# Antibody substitutions against an ArsR family regulator

The target is an ArsR family transcriptional regulator from Candidatus Accumulibacter.

Target (residues unprefixed): MDSATAHTFADRVREESRLEILRCLADAPEYTANDGLLHGHLLTCGLTVSHAALRTQLAWLNELGLAVVQRAGGELGITLATITDAGLDVAAGRSRVPGIARPRPGA

Starting antibody Fv (heavy chain H:, light chain L:, each numbered sequentially): VH: EVQLVESGGGLVQPGGSLRLSCAASGFTISSARIHWVRQAPGKGLEWVGWIKSDKGSTNYADSVKGRFTISADTSKNTAYLQMNSLRAEDTAVYYCARLSVKKDKETGKPKQTHYWGQGTLVTVSS VL: DIQMTQSPSSLSASVGDRVTITCRASQDIYFLLAWYQQKPGKAPKLLIYSASFLQSGVPSRFSGSGSGTDFTLTISSLQPEDFATYYCQQVFDQPWTFGQGTKVEIK

A model of the two together, with the target as the first chain:
């Protein structure tokens, strides 16, 4: 079965990136940030992902209702993400969603 | 139904102290950032500070830093604003507030709801 | 602290008029600005977030524009229920600050 050999480093980067996106939004003004700010945040956390990969993770979070994604300025414009109450629960560890890393106990 | 109810306002002399309560229902305050905002009579809105109960962190406006303390008691689902060394310019209606965000199932857009209490009046005068 | 300056401080207008309120930030806040409506004895109500996005349930006669330091709230056709005071708020940096308000009176 399985993929016991499933690649875990890339999976971990993805799972941690999803968590850090939610945590960044939870701390953001009005729970909202654009994709550039989110990308910069991930880089400061050592999570090197492309802008396209970031947008894929945002779309994934949006499909699950943990964040809501909006676009301004057409297809080439800015992408905004807003964390939902459900996303806040995941970011804090009160809910668990497969594919998102668990937050460490608070500071 | 989400509600926030402030209480504890009243008349106090300069230099005095007062503690305001923000009782929450319909959500767990440990999951949310609770803000305090005040409005002096006939004046505009001034942000006072916030608490993030899940991390235990707070932040304050410079005008109240060192004199006001925001805390929370999760067992009572209540946030508090402790006000010390009160001055006449602290006279205001004090609100607590929280932002709630859900995905609108029909439109796919964020449905943002800003919950505010009704406010509690603090009057600082001799 | 980032200062927010609203203009005008008050205005009178007739039902059906187009009303424009401006807000200027003392430094670049990008698009991180909200508009609120407050009626006497009531808590503020969010109208516009992120400078130009209409909050759910707010009539489409309200719109917001601007970025950087200069922002505008527009009511395209003033209605009797729009008598209120309007505030802008920057949410770019703490402490979060509000404009001094614009009182709109209906003739």
């Amino acid at each position: 079965m399985d993929s016991a050999t499933a690649h875990t480093f890339a999976d971990r980067v993805r799972e941690e990136s999803r968590l850090e996106i939610l945590r960044c939004l939870a701390d953001a003004p009005e729970y909202t940030a654009n994709d550039g700010l989110l990308h910069g945040h991930l880089l400061t956390c050592g999570l090197t992902v492309s802008h396209a990969a970031l947008r894929t993770q945002l779309a994934w979070l949006n499909e699950l209702g943990l964040a809501v994604v909006q676009r301004a300025g057409g297809e080439l414009g800015i992408t905004l993400a807003t964390i939902t109450d459900a996303g806040l629960d995941v970011a804090a560890g009160r809910s668990r969603v497969p594919g998102i890393a668990r937050p460490r106990p608070g500071a | 139904e989400v509600q926030l109810v402030e209480s504890g306002g009243g008349l106090v002399q300069p230099g005095g102290s007062l503690r305001l309560s923000c009782a929450a229902s319909g959500f767990t305050i440990s999951s949310a950032r609770i803000h305090w905002v005040r409005q002096a009579p006939g004046k505009g809105l001034e942000w006072v500070g916030w608490i993030k109960s899940d991390k235990g962190s707070t932040n304050y406006a410079d005008s109240v830093k060192g004199r006001f303390t925001i805390s929370a008691d999760t067992s009572k689902n209540t946030a508090y604003l402790q006000m010390n060394s009160l001055r006449a310019e602290d006279t205001a209606v004090y609100y607590c507030a929280r932002l709630s965000v859900k995905k609108d199932k029909e439109t796919g857009k964020p449905k943002q709801t800003h919950y505010w209490g009704q406010g509690t009046l603090v009057t600082v005068s001799s | 602290d980032i200062q927010m300056t609203q203009s005008p401080s008050s205005l009178s207008a007739s039902v059906g008029d187009r009303v424009t309120i401006t807000c200027r930030a003392s430094q670049d806040i990008y698009f991180l600005l909200a508009w609120y409506q407050q009626k006497p004895g009531k808590a503020p109500k969010l109208l516009i977030y992120s400078a130009s996005f209409l909050q759910s349930g707010v009539p489409s006669r309200f719109s917001g524009s601007g970025s950087g330091t200069d922002f505008t709230l527009t009511i395209s056709s003033l209605q009797p229920e729009d008598f209120a005071t309007y505030y802008c708020q920057q949410v770019f940096d703490q402490p979060w600050t509000f404009g001094q308000g614009t009182k709109v009176e209906i003739k």

Every structure and binding outcome here comes from computation rather than experiment.

## Step 1. H: S to Y at position 100

H:S100, in CDR-H3, hydrogen-bonds to D85. How does tyrosine compare?

Prediction: The substitution is computed to be unfavorable. The ring rests against D85 without the hydrogen bond, suggesting that a short hydroxyl side chain better suits this carboxylate. The starting design remains the parent.

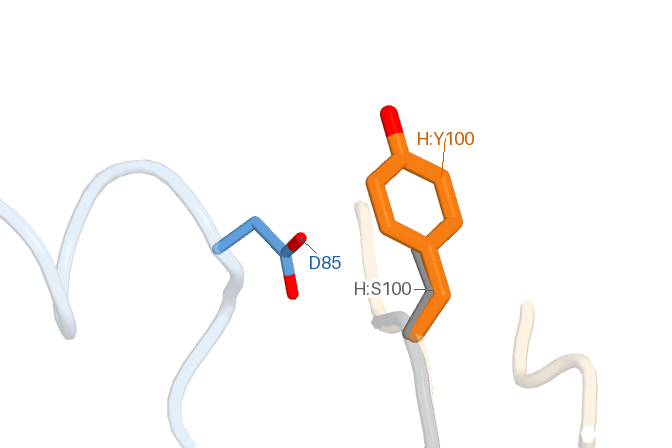
H: S to Y at position 100 beside D85, with the old side chain gray, the new orange and the target blue. Dashes in these pictures mark polar contacts in a single prediction; the text goes by what most predictions agree on, which may be fewer bonds.

## Step 2. H: K to F at position 103

H:K103 hydrogen-bonds to the N62 backbone and lies against V68. What does phenylalanine do here?

Prediction: It is predicted to impair binding greatly, and no reliable pose emerges. A rigid ring may fit poorly where flexible lysine lay.

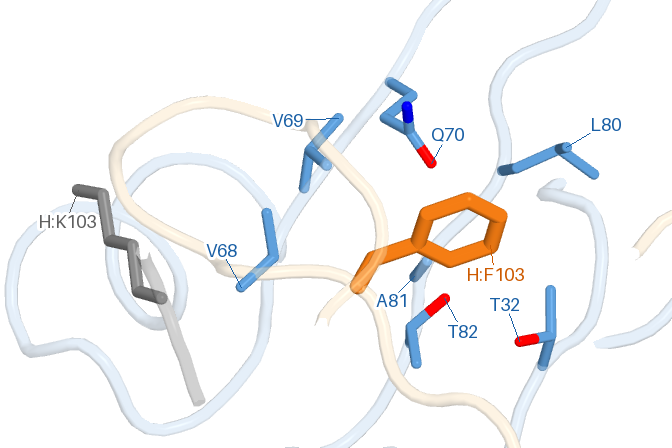
H: K to F at position 103, overlaid on the parent's pose near V68, Q70 and T82.

## Step 3. H: S to L at position 31, V to R at 101; L: S to A at 50

H:V101 packs against T82, I83 and T84, while its backbone hydrogen-bonds to D85. H:S31 only grazes L88, D89 and R94, and L:S50 grazes T32. What follows from replacing them?

Prediction: The set is computed to be strongly unfavorable, with no dependable placement. Losing the well-connected valine is a plausible cause, though it is not tested alone.

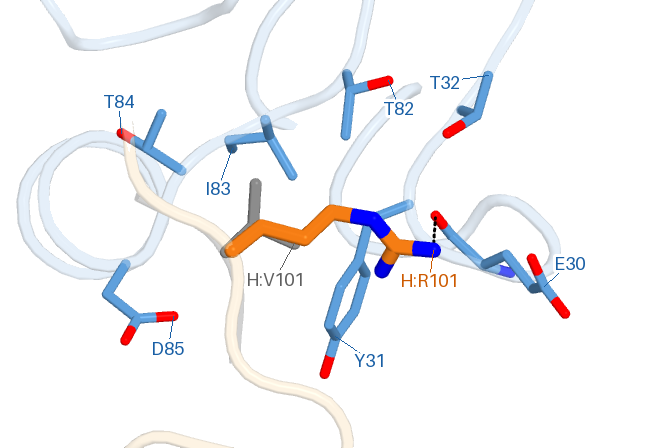
H: V to R at position 101 near T82, I83, T84 and D85.

## Step 4. H: R to Y at position 33, R to N at 98, V to N at 101

H:R33 lies against D27 and hydrogen-bonds to the A26 and D27 backbone. H:R98 forms a salt bridge with D85, beside H:V101's contacts. How do these neutral replacements fare?

Prediction: They are predicted to impair binding severely, leaving the pose uncertain. Both the lost charges and the polar replacement for valine could contribute.

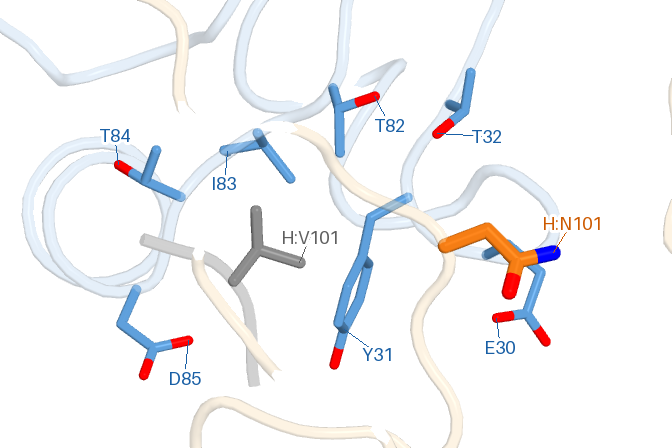
H: V to N at position 101, overlaid on the parent's pose near T82 through D85.

## Step 5. H: S to R at position 30, K to L at 103; L: Y to T at 49

H:S30 hydrogen-bonds through its backbone to R94, H:K103 bonds to N62, and the framework residue L:Y49 bonds to Q70. What happens when all three change?

Prediction: The result is computed to be unfavorable. H:L103 packs against G65 and V68, but H:R30 only skims R94, and L:T49 seems too short to reach Q70. The lost hydrogen bonds may outweigh the new packing.

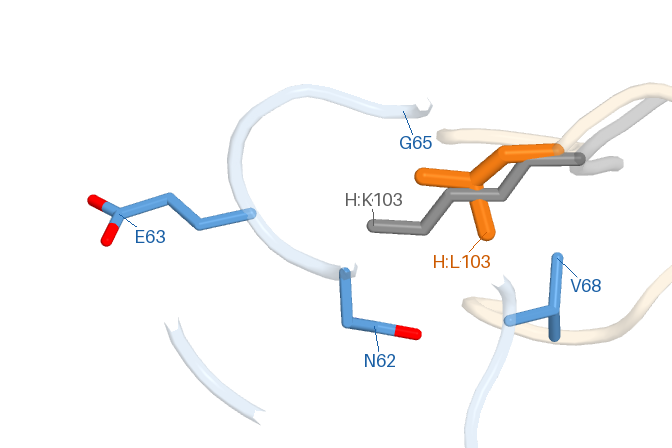
H: K to L at position 103 near N62, G65 and V68.

## Step 6. H: K to S at position 102; L: F to Q at 53, W to F at 96

L:F53 covers Q70, A72 and L80. H:K102 brushes T84 and D85, and L:W96 has no stable contact. What is the net effect?

Prediction: These substitutions are predicted to impair binding. L:F96 reaches P29 and E30, but L:Q53 leaves the target and H:S102 stays marginal. H:R33 gains Y31, while H:L99 loses it and H:H114 loses its bond to E30. Uncovering the partly nonpolar patch around L80 may be costly.

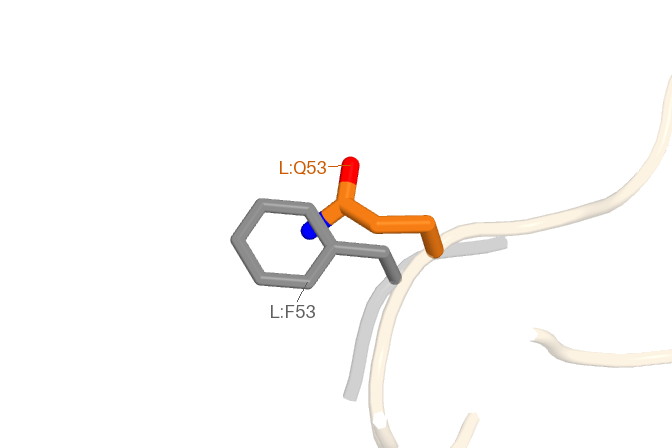
L: F to Q at position 53, with the parent overlaid on the new pose and no target residue close enough to draw.

## Step 7. H: K to Y at position 103

H:K103 touches N62 and V68. How does a ring bearing a hydroxyl behave?

Prediction: Tyrosine is computed to be highly unfavorable. It keeps the V68 contact but not the N62 bond. Together with step 2, this suggests that aromatic bulk fits poorly here.

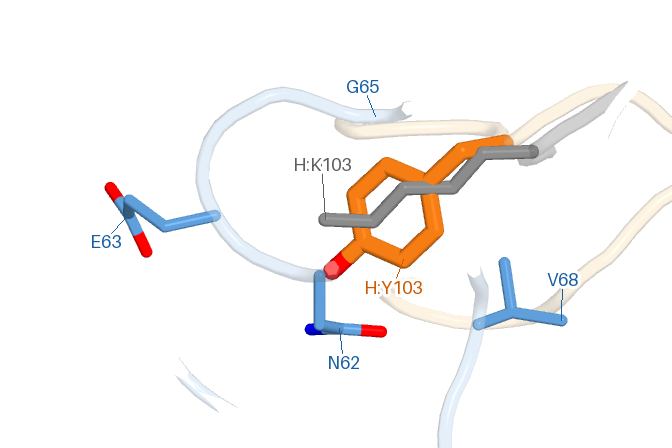
H: K to Y at position 103 near N62 and V68.

## Step 8. H: A to N at position 32, V to H at 101; L: V to P at 91

H:A32 lightly touches Y31, H:V101 lies along T82 through D85, and L:V91 packs against P29 and E30. How does this combination compare?

Prediction: It is predicted to impair binding sharply, and no trustworthy complex forms. Histidine may crowd valine's site, or proline may distort CDR-L3.

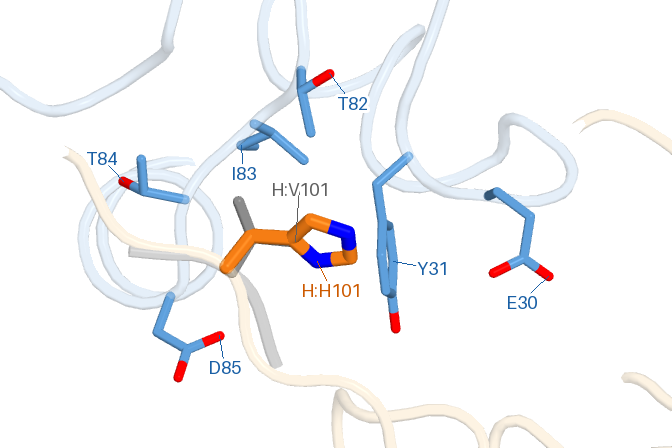
H: V to H at position 101 near T82 through D85.

## Step 9. H: V to M at position 101, K to Y at 103; L: F to T at 31

H:V101 contacts T82 through D85, H:K103 contacts N62 and V68, and L:F31 rests on I78. What do these replacements bring?

Prediction: They are computed to be very unfavorable, with the pose unresolved. H:Y103 alone carries a large penalty, so this says little about methionine or threonine.

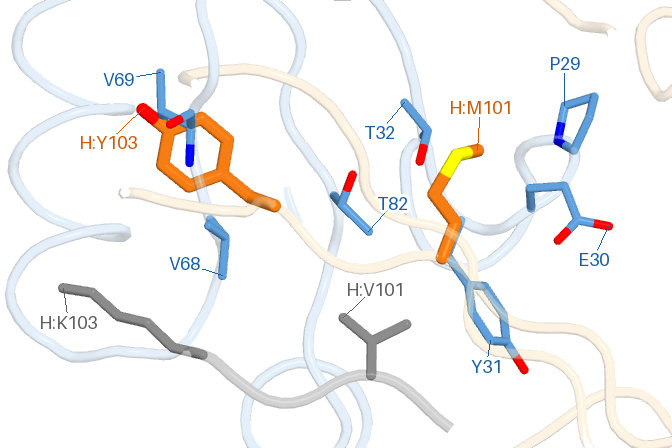
H: V to M at position 101 and K to Y at 103, overlaid on the parent's pose near Y31, V68 and T82.

## Step 10. L: F to Y at position 92

L:F92, in CDR-L3, just brushes P29. Does an added hydroxyl matter?

Prediction: It is predicted to improve binding, and this design becomes the parent. L:Y92 touches P29 just as lightly, so its contacts do not explain the gain.

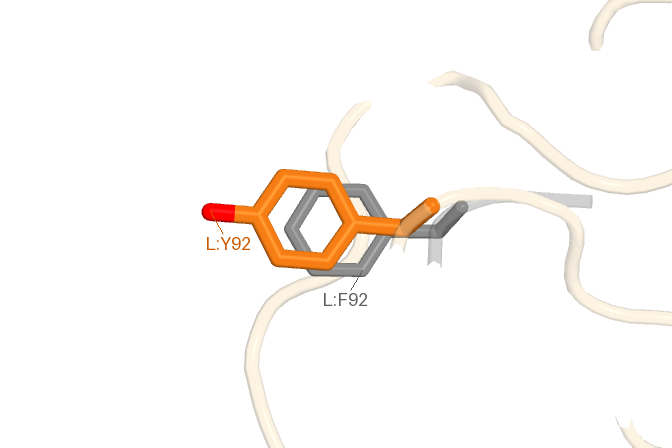
L: F to Y at position 92, with no target residue close enough to draw.

## Step 11. H: K to P at position 103; L: F to N at 53, V to T at 91

H:K103 meets N62 and V68, L:F53 covers Q70, A72 and L80, and L:V91 now rests on E30. How does the new parent respond?

Prediction: The set is computed to be unfavorable. H:P103 packs against V68 and T84, and L:T91 keeps E30. L:N53 loses contact, although L:F31 picks up Q70 and A72 and L:Y30 reaches I78. As in step 6, the missing L:F53 ring is a likely liability.

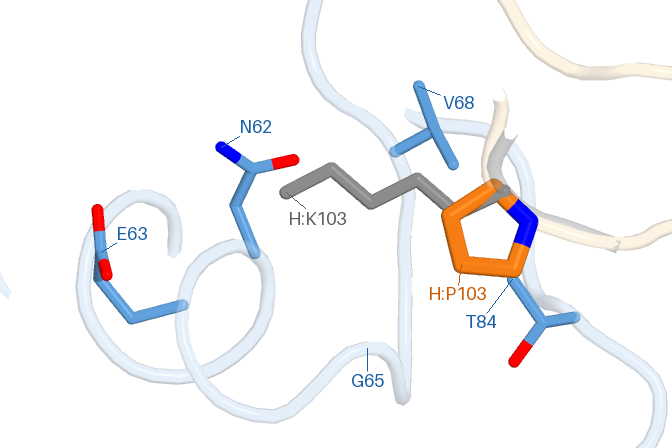
H: K to P at position 103 near V68 and T84.

## Step 12. H: K to I at position 52

H:K52, in CDR-H2, forms a salt bridge with D27. What does a hydrophobic side chain do here?

Prediction: Isoleucine is predicted to impair binding. It only skims A26 and D27, and H:K55 takes over the salt bridge. L:Y30 gains I78, but L:F53 loses Q70 and L:W96 loses P29. D27 appears best served by a positive charge at position 52.

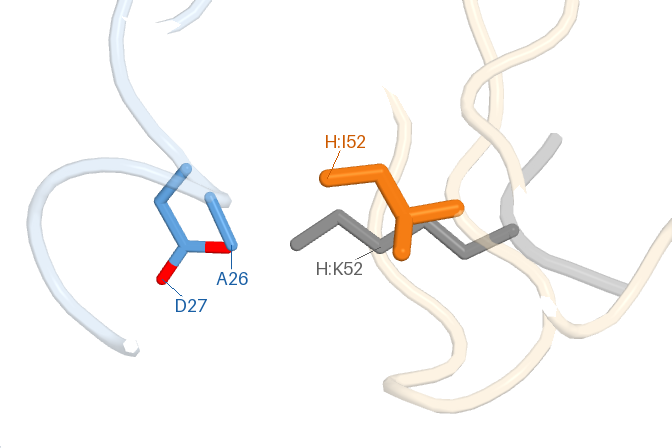
H: K to I at position 52 beside A26 and D27.

## Step 13. H: R to T at position 33, R to K at 98; L: Y to I at 49

H:R33 now hydrogen-bonds to the backbone of A26, D27 and A28, and through its own backbone to Y31. H:R98 pairs with D85, and L:Y49 bonds to Q70. How do the replacements fare?

Prediction: They are computed to be strongly unfavorable. H:T33 bonds only to Y31, while H:K98 and L:I49 disengage. H:K102 pairs with D85 instead, so charge alone may not replace the geometry of H:R98.

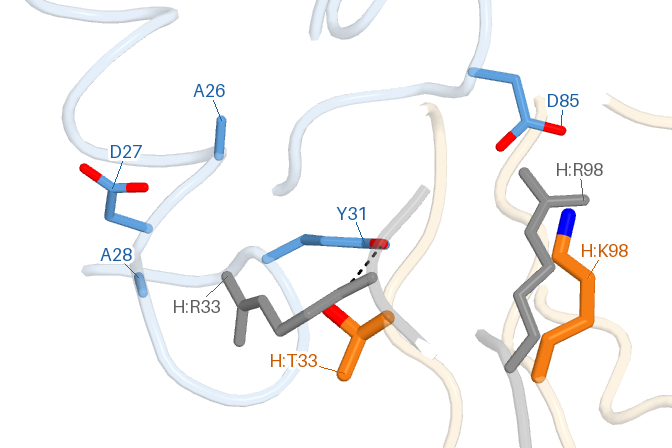
H: R to T at position 33 and R to K at 98 near D27, Y31 and D85.

## Step 14. H: K to R at position 55, K to P at 103, Q to K at 112

H:K55 sits near the like-charged R23, H:K103 contacts N62 and V68, and H:Q112 grazes E30, T32 and T82. What results?

Prediction: Together they are predicted to improve binding, and all enter the parent. H:K112 forms a salt bridge with E30 and hydrogen-bonds to its backbone and to T32. H:R55 pairs with D27, though still near R23, and H:P103 packs against V68 and T84. H:T28 gains R94 and H:S31 gains L88, while L:W96 loses P29. The new charge pairs may help, but none is isolated.

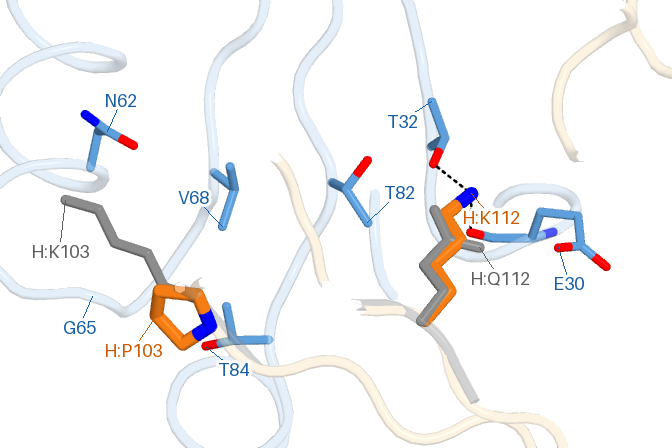
H: K to P at position 103 and Q to K at 112 near E30, T32, V68 and T84.

## Step 15. H: L to R at position 99, K to G at 112; L: Y to G at 92

H:L99 packs against E30 and Y31, H:K112 bonds to E30 and T32, and L:Y92 brushes P29. What do an arginine and two glycines do?

Prediction: They are predicted to impair binding greatly. H:R99 hydrogen-bonds to the E30 backbone, but leucine's packing disappears and neither glycine holds a contact. The R94 bond of H:T28 and the L88 contact of H:S31 also go. Stripping side chains from around E30 probably contributes.

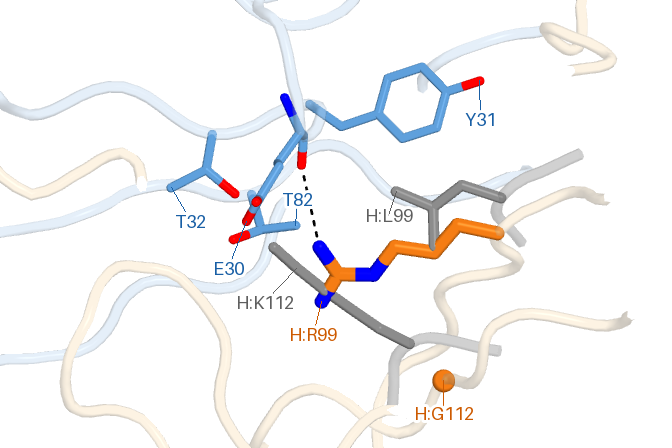
H: L to R at position 99 and K to G at 112 near E30, Y31 and T32.

## Step 16. H: A to R at position 32, R to D at 33; L: Y to S at 30

H:A32 grazes Y31, H:R33 bonds to Y31 and the A26 through A28 backbone, and L:Y30 has no stable contact. What does rearranging the CDR-H1 charges do?

Prediction: The combination is computed to be favorable and is kept. H:R32 lies against D85 and forms a salt bridge with D89, despite nearby R94. H:D33 hydrogen-bonds to Y31, and L:S30 stays off the target. H:S31 leaves L88 and replaces H:T28 at R94, and L:Y49 regains its Q70 bond. Reaching D89 may offset the lost backbone bonds.

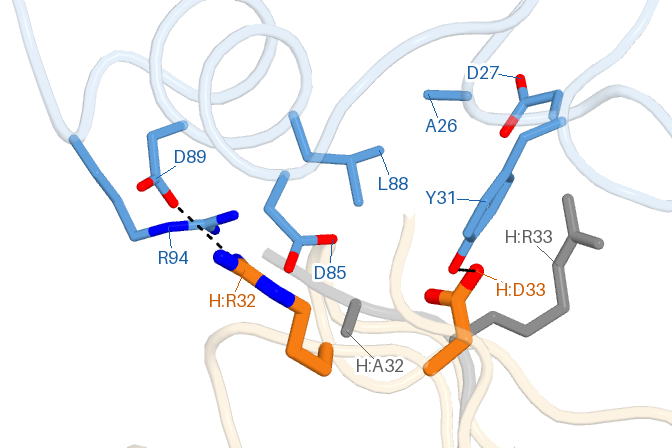
H: A to R at position 32 and R to D at 33 near Y31, D85, D89 and R94.

## The resulting design

The best design combines steps 10, 14 and 16. It is predicted to bind far better than the starting antibody, with a confidently modelled interface.

Final sequences: VH: EVQLVESGGGLVQPGGSLRLSCAASGFTISSRDIHWVRQAPGKGLEWVGWIKSDRGSTNYADSVKGRFTISADTSKNTAYLQMNSLRAEDTAVYYCARLSVKPDKETGKPKKTHYWGQGTLVTVSS VL: DIQMTQSPSSLSASVGDRVTITCRASQDISFLLAWYQQKPGKAPKLLIYSASFLQSGVPSRFSGSGSGTDFTLTISSLQPEDFATYYCQQVYDQPWTFGQGTKVEIK

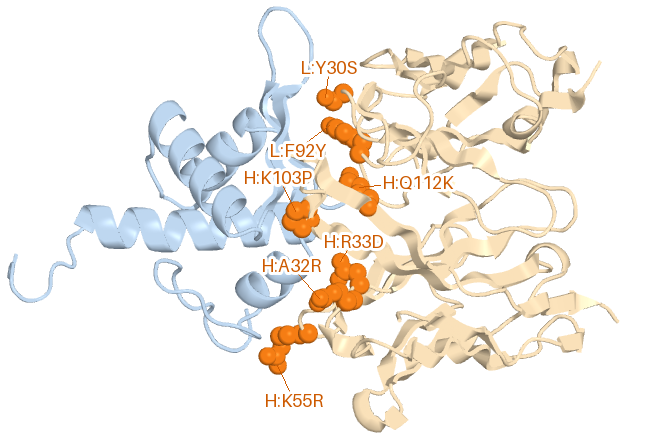
The whole final complex, with the target pale blue, the antibody pale orange and the substituted side chains as orange spheres.

## What this target wants

The predictions favor a CDR-H3 fitted closely around D85, with arginine at H:98, a small hydroxyl at H:100 and compact valine at H:101. Nonpolar H:L99 covers E30 and Y31, while H:P103 and H:P110 rest on V68.

They also favor positive side chains facing the acidic residues: H:K52 at D27, H:R32 at D89 and H:K112 at E30. H:D33 bonds to Y31. The light chain supplies aromatics, with L:Y49 bonding to Q70, L:F53 covering Q70, A72 and L80, and L:F31 against N34 and L80. L:Y92 is favored for reasons its contacts leave unclear.

Single substitutions argue against aromatics at H:103, tyrosine at H:100 and isoleucine at H:52. Replacing H:R98, H:V101, L:Y49 or L:F53 also looks risky, though that evidence comes only from combined substitutions.